# Mutations in a minibinder against the enamine deaminase RidA

The starting design was an 87-residue helical minibinder that lay with its second and third helices against a mostly helical face of RidA, an enamine deaminase of the YjgF/YER057c/UK114 family from Betaproteobacteria. All structures here were computed, and the effect of each sequence change was inferred from those predictions rather than measured.

Target sequence: MTVQFPTPEGLARGSYSHVAVVAGGRTLYVSGQVAVDASGKVVGATFAEQAEKVFDNLQAALAAGGAEFRHVVKLNTYVRDLTSAKVALLREIRARRFGGHLPASTLVGTPALVHENMMLEVEAVAVVE

Starting design: MTLREKVIEISKRYKNLKDLKEFLEYMEAVVNNEQKKGGKYTKKDLETLAKSLYSLADELYKDDPEKAKEAKKALKEYVEFIKSKLN

Predicted structure:
Amino acid sequence: MTVQFPTPEGLARGSYSHVAVVAGGRTLYVSGQVAVDASGKVVGATFAEQAEKVFDNLQAALAAGGAEFRHVVKLNTYVRDLTSAKVALLREIRARRFGGHLPASTLVGTPALVHENMMLEVEAVAVVE
Amino acid sequence: MTLREKVIEISKRYKNLKDLKEFLEYMEAVVNNEQKKGGKYTKKDLETLAKSLYSLADELYKDDPEKAKEAKKALKEYVEFIKSKLN
């Protein structure tokens, strides 16, 4: 298995990779994670609390497939009421949780999630041996 | 005084900084979440988090250095309060 994140010429650098090139391995498609506890109740009163819970749930889903954050090759993040401050905080969360690992990434605002109290959703693709 | 009460107190004193409360809430959420997991959140971990947020304040307020300085002052106040609560 090989995973490469080439740096394209002519594209602006960011706190993410522009592309992930994968050969071999087992691919994990991780369902979008939201800030719910094991009973399915939405938890977290603030964006920050929900973001911490979402990444904890993502970590648990990855672990069920034998993966860690370092195995993520693509991350998609959907945020209600996206602001520059939330973008900056999500960049910091990724830096802290992923330990310098920069997957390919999409971060967008969305008008709604499946429940009105949910503030963000994160899905991932990972590859392991 | 709880971590949450301090967020409110600092936010009231720095009402002109529109994103400050969210940064303070983020520090609060990280500390509380790591303590729930039974891990020990150290003063060094907090300093690493604080440095990241100082950089974010500089970036977010890049066109207003006085607001960036004020935001970092407020963040530092909260850092010192959290340190007083860590073992």
């Amino acid at each position: 298995m090989t995973v490469q994140f080439p740096t394209p010429e002519g594209l602006a650098r960011g706190s993410y990779s522009h592309v992930a090139v994968v050969a071999g391995g087992r691919t994990l498609y991780v369902s979008g994670q939201v800030a719910v506890d094991a009973s399915g109740k939405v938890v977290g009163a603030t964006f920050a609390e929900q973001a911490e819970k979402v990444f904890d749930n993502l970590q648990a889903a990855l672990a069920a497939g034998g993966a860690e954050f370092r195995h993520v090759v693509k991350l998609n993040t959907y945020v209600r009421d996206l602001t520059s401050a939330k973008v900056a905080l999500l960049r910091e969360i990724r830096a802290r949780r992923f330990g310098g690992h920069l997957p390919a990434s999409t971060l967008v605002g969305t008008p709604a999630l499946v429940h009105e109290n949910m503030m963000l959703e994160v899905e991932a693709v990972a590859v392991v041996e | 005084m709880t971590l949450r009460e301090k967020v409110i107190e600092i936010s009231k004193r720095y009402k002109n900084l529109k994103d400050l409360k969210e940064f303070l809430e983020y520090m609060e959420a990280v500390v509380n979440n790591e303590q729930k997991k039974g891990g020990k959140y150290t003063k060094k971990d907090l300093e690493t988090l604080a440095k990241s947020l100082y950089s974010l304040a500089d970036e977010l307020y890049k066109d207003d250095p006085e607001k960036a300085k004020e935001a970092k002052k407020a963040l530092k106040e909260y850092v010192e309060f959290i340190k007083s609560k860590l073992n």

Binder helix 2 ran from the target's Lys86 and Leu89, past Ala48, to the charged Glu52, Asp56 and Arg97. Helix 3 lay along the target's Ser84, Ala88, Arg91 and Glu92. Each new design was made from the best one so far, called the parent, and compared with it.

## Phe23 to Leu and Tyr26 to Glu

Both mutations fell in helix 2. Phe23 had rested on target Leu89, while Tyr26 had touched the target's Ala48, Leu89, Glu92 and Ile93 and hydrogen-bonded to Glu92 and Arg96. With both changes, predicted engagement with the target was severely impaired.

No reliable bound arrangement emerged, and the starting design remained the parent. Removing two rings and placing a carboxylate near hydrophobic residues probably undermined the packing, though the two effects could not be separated.

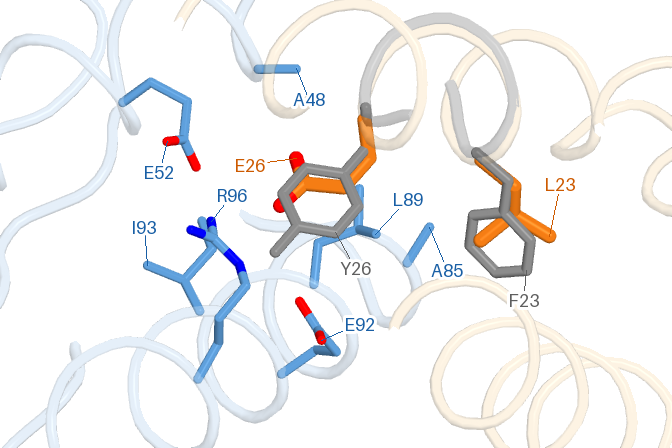
Phe23 to Leu and Tyr26 to Glu, overlaid on the parent's pose near target Ala48, Leu89, Glu92, Ile93 and Arg96, with old side chains gray, new ones orange and target residues blue. Only one of the repeated predictions is pictured each time, with dashes for its possible hydrogen bonds; a bond that most other predictions lack is treated as absent in the text.

## Lys15 to Pro and Asn33 to Tyr

Lys15, in a binder loop, had no stable contact with the target. Asn33, in helix 2, had lain against target Glu52 and hydrogen-bonded to Asp56. In the model, this pair seemed to hurt binding, and it was not kept.

Pro15 stayed clear of the target. Tyr33 leaned on Asp56 without the hydrogen bond, and binder Lys37 lost its salt bridge to Asp56. The ring may have been too bulky for this polar spot, although the proline could also have contributed.

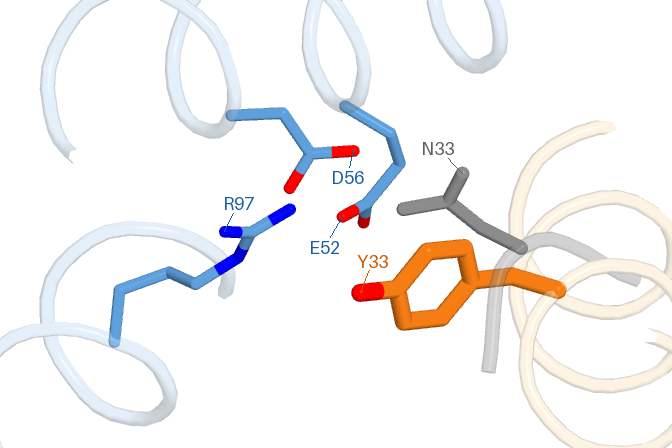
Asn33 to Tyr, shown with target Glu52, Asp56 and Arg97.

## Phe23 to Tyr and Tyr26 to Arg

This design added a hydroxyl to the ring that touched target Leu89, and replaced the Tyr26 ring, beside target Ala48 and Ile93, with a flexible, positive side chain. There was reason to expect much weaker binding.

The binder could not be placed with confidence, and the parent stood. Arginine might in principle pair with target Glu92, but it would also bring charge toward Arg96 and the hydrophobic patch. The share due to Tyr23 was unknown.

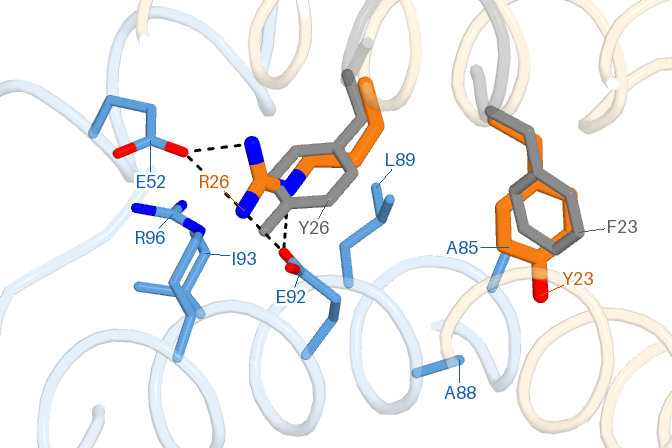
Phe23 to Tyr and Tyr26 to Arg, shown with target Ala85, Leu89, Glu92, Ile93 and Arg96.

## Val7 to Ile and Asn33 to Tyr

Val7, in helix 1, had made no lasting target contact, whereas Asn33 had held the hydrogen bond to target Asp56. The variant was predicted to bind less strongly and was set aside.

Ile7 did not reach the target, though binder Arg4 gained a salt bridge to target Glu49. Tyr33 again rested on Asp56, and both the hydrogen bond and the Lys37 salt bridge disappeared. The same losses with two different partner mutations pointed toward the tyrosine, without isolating it.

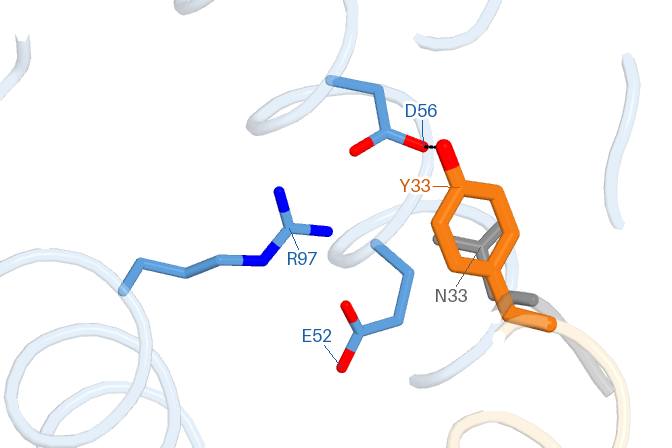
Asn33 to Tyr beside target Glu52, Asp56 and Arg97.

## Glu25 to Leu and Glu59 to Arg

Glu25, in helix 2, had touched Thr46 in a target loop, and Glu59, in helix 3, had formed a salt bridge with target Arg91. Together the mutations helped predicted binding, and this design became the parent.

Leu25 kept the Thr46 contact, and Arg59 paired with target Glu92. Binder Arg4 bridged to target Glu49, while binder Glu34 drew near the like-charged Glu52. Binder Glu22 came away from target Lys86, and binder Leu60 from Ser84. Leucine may have suited the threonine's methyl group, and shedding two acids may have helped on a face rich in carboxylates, but neither mutation could be credited alone.

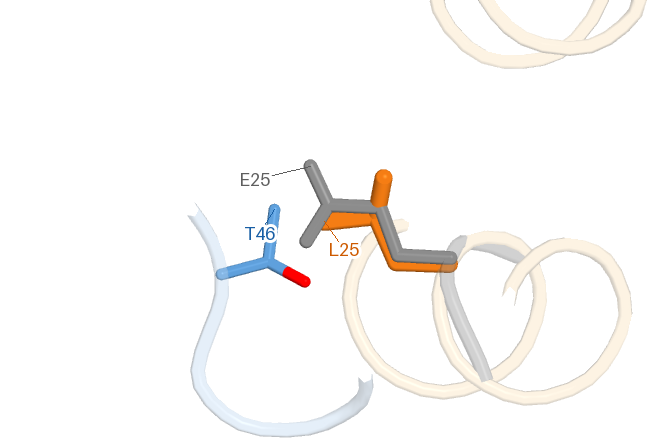
Glu25 to Leu, shown with target Thr46.

## Leu60 to His

In the new parent, Leu60 of helix 3 no longer touched the target consistently. With histidine there, engagement was predicted to be enhanced, and the mutation was carried forward.

His60 settled against target Ser84 and Ala85. Binder Arg59 gained packing on target Arg91, while binder Glu22 loosened from Leu89. A flat, polar ring probably suited these small residues at the rim of the interface better than leucine had.

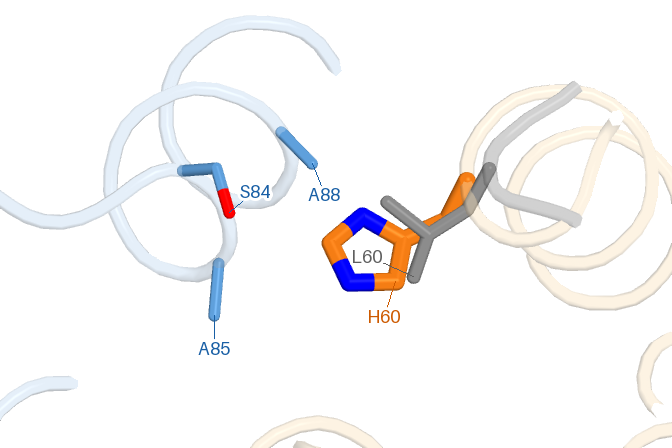
Leu60 to His, shown with target Ser84, Ala85 and Ala88.

## Tyr26 to Lys

In this parent, Tyr26 sat among the target's Ala48, Leu89, Glu92 and Ile93 and hydrogen-bonded to Arg96. The swap to lysine seemed to hurt modelled binding badly and was dropped.

No dependable complex was predicted. As a single mutation, this showed that the design relied on position 26. A thin, charged chain presumably could replace neither the ring's broad surface nor its bond to Arg96.

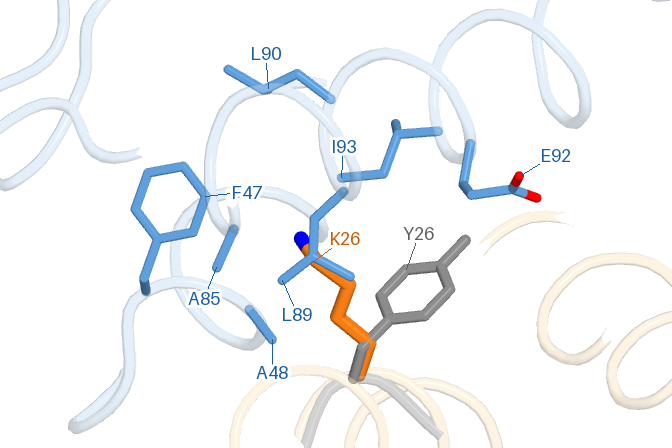
Tyr26 to Lys, overlaid on the parent's pose near target Ala48, Leu89, Glu92 and Ile93.

## Glu22 to Val and Arg59 to Glu

Glu22, in helix 2, had only grazed the target's Phe47, Ala85 and Leu89. Arg59 had bridged to target Glu92 while lying against the like-charged Arg91. The prediction gave reason to expect far weaker binding, so the parent was retained.

Val22 brushed Ala85 and Leu89, and Glu59 found no stable partner, failing to recover its original bridge to Arg91. Binder Phe23 also left target Leu89, and binder Leu56 left Glu92. Both helices appeared to have loosened, perhaps because valine favors helices poorly or because Glu92 repelled the restored acid.

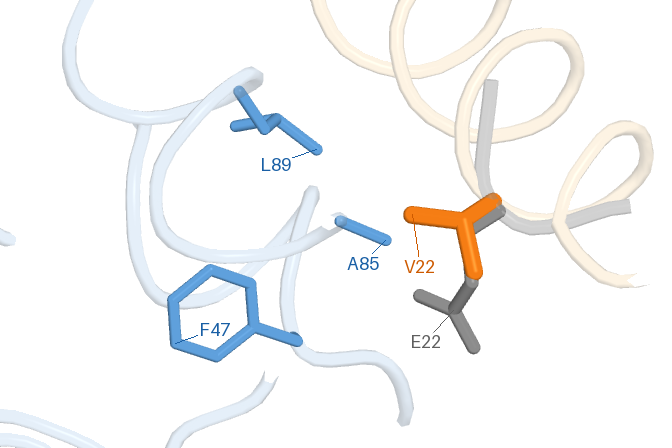
Glu22 to Val, shown with target Phe47, Ala85 and Leu89.

## Asp19 to Ser and Glu22 to His

Asp19, in the loop before helix 2, had rested on target Ala85, and Glu22 had skimmed the surface nearby. This variant was expected to bind much less strongly and was not adopted.

It yielded no trustworthy pose. The modest contacts of the old residues did not explain so large a loss. Acidic side chains often stabilize the start of a helix, so the cause may have lain within the binder.

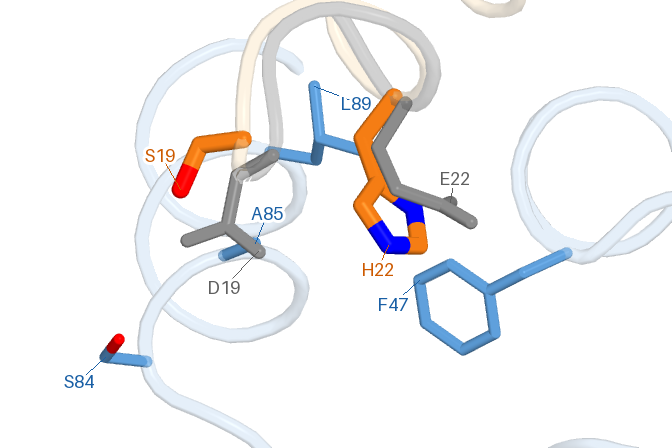
Asp19 to Ser and Glu22 to His, shown with target Phe47, Ser84, Ala85 and Leu89.

## Arg59 to His

Arg59 had contacted both Arg91 and Glu92 of the target. Histidine in its place left predicted binding about the same, and the parent kept its arginine.

His59 made only glancing contact with Arg91. Elsewhere, binder Tyr26 regained its hydrogen bond to target Glu92, binder Leu53 reached that same residue, and binder Glu22 returned to Leu89. The salt bridge thus seemed dispensable, perhaps offset by these contacts and by less repulsion from Arg91.

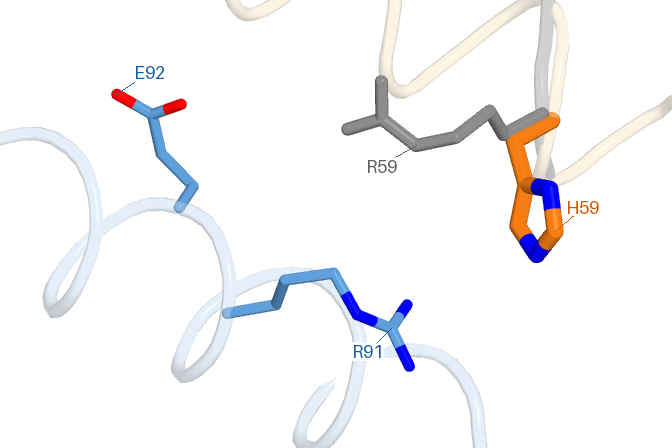
Arg59 to His, shown with target Arg91 and Glu92.

## Leu56 to Asn

Leu56, in helix 3, had lain across target Ala88 and Glu92. With asparagine there, computed engagement was roughly preserved, and the parent stayed unchanged.

Asn56 kept only the Glu92 contact. Binder Phe23 shifted from target Ala85 to Ala88, and binder Leu53 met Glu92. Neighbors apparently made up for the lost packing, so this position did not seem to require a hydrophobic side chain.

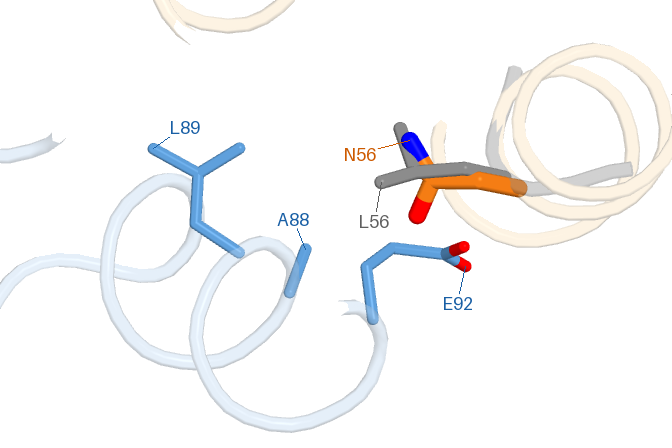
Leu56 to Asn, shown with target Ala88, Leu89 and Glu92.

## Asn33 to Lys

Here a long, positive side chain replaced the short amide that touched target Glu52 and hydrogen-bonded to Asp56. In the model it seemed to hurt binding greatly, and it was discarded.

Lys33 did form a salt bridge with Asp56, but it approached target Arg97, and binder Lys37 lost its own bridge. Binder Val30 also lost contact with target Arg96. Like tyrosine, lysine probably crowded a site where compact asparagine had let two binder residues share Asp56.

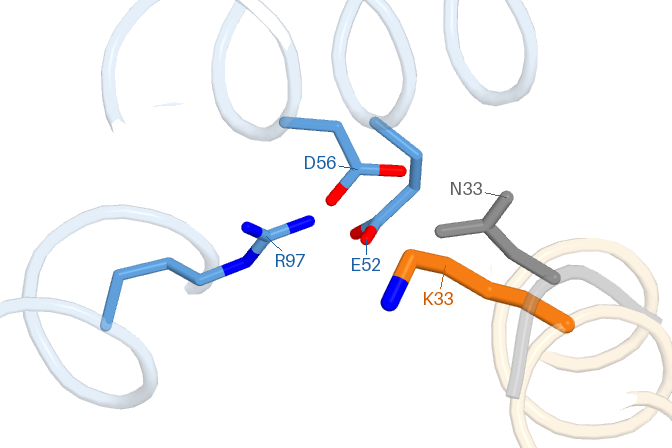
Asn33 to Lys, shown with target Glu52, Asp56 and Arg97.

## Glu22 to Asp and Ala29 to Asn

Glu22 had lightly touched the target around Ala85, while Ala29, midway along helix 2, had nestled against target Ala48 and Glu49. There was reason to expect a large drop in binding, and neither mutation was kept.

The bound position became uncertain. Asparagine may have been too large for the space at position 29, and both new residues favor helices less than the old ones. Either mutation could have been responsible.

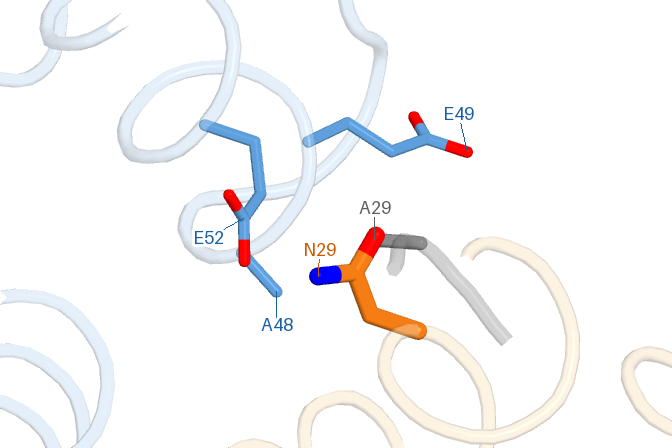
Ala29 to Asn, shown with target Ala48, Glu49 and Glu52.

## Ala29 to Pro

This design changed only the alanine whose methyl group met target Ala48 and Glu49. The proline variant was predicted to bind far less strongly, leaving the parent in place.

No convincing pose was found. Proline lacks the backbone amide hydrogen that a helix needs, so it probably distorted the segment carrying binder Tyr26 and Asn33.

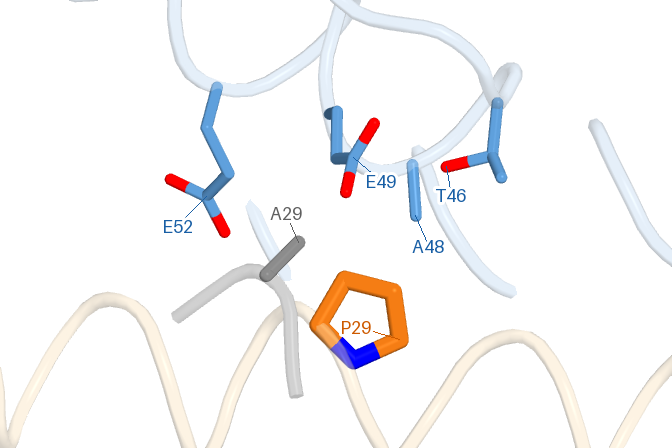
Ala29 to Pro, shown with target Thr46, Ala48, Glu49 and Glu52.

## Lys37 to Tyr

Lys37, toward the end of helix 2, had paired with target Asp56 despite lying near Arg97. Tyrosine there hurt predicted binding substantially and was not carried forward.

Tyr37 made no persistent target contact. The salt bridge had apparently been worth more than relief from the nearby positive charge, in keeping with the other designs that lost it.

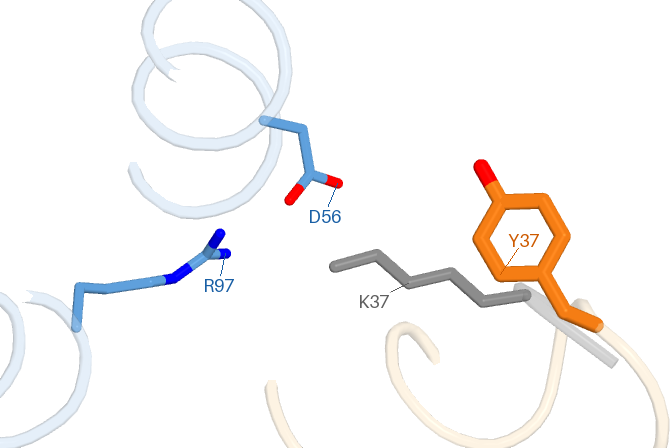
Lys37 to Tyr, shown with target Asp56 and Arg97.

## Tyr26 to Glu and Glu34 to His

Tyr26 had covered the patch around target Leu89 and Ile93, and Glu34, further along helix 2, had sat near the like-charged target Glu52. With both mutations, modelled engagement was sharply impaired, and the parent remained.

The prediction settled on no reliable complex. Any relief of repulsion by His34 was probably outweighed by loss of the tyrosine, as every design lacking that ring had fared similarly.

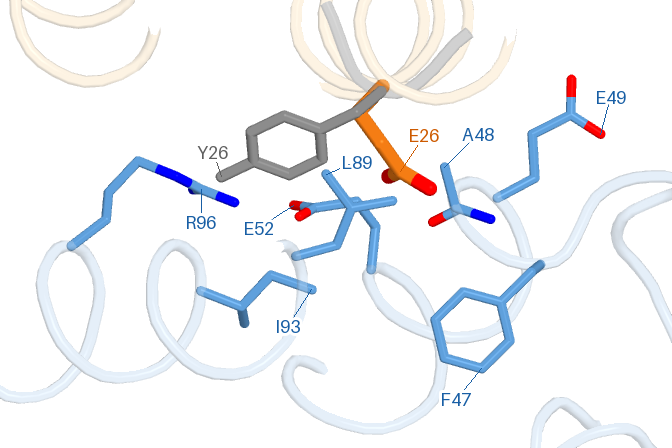
Tyr26 to Glu, overlaid on the parent's pose near target Ala48, Leu89, Ile93 and Arg96.

## The best design and what the target favored

The best design carried Glu25 to Leu, Glu59 to Arg and Leu60 to His. Its interface was predicted with confidence, and its computed binding was far better than that of the starting design.

Final sequence: MTLREKVIEISKRYKNLKDLKEFLLYMEAVVNNEQKKGGKYTKKDLETLAKSLYSLADRHYKDDPEKAKEAKKALKEYVEFIKSKLN

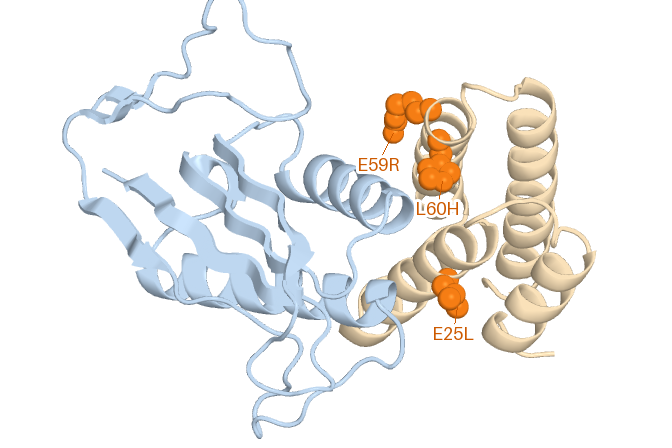
The final complex, with the target pale blue, the binder pale orange and side chains that differ from the start as orange spheres.

The predictions favored a binder built around an intact helix 2. Tyr26 covered the target's Ala48, Leu89 and Ile93 and bonded to Arg96, with binder Phe23 alongside and a small alanine at position 29. Further along, they favored compact, polar Asn33 and positive Lys37, both engaging target Asp56.

At the rim, His60 was preferred over leucine against target Ser84 and Ala85, and Leu25 and Arg59 were favored as a pair. There was some latitude in helix 3, with leucine or asparagine at 56 and arginine or histidine at 59.

The predictions argued against charged residues at 26, proline at 29, long or bulky side chains at 33, and loss of the Lys37 salt bridge. They also suggested caution with binder Asp19 and Glu22, although those were changed only in pairs of mutations.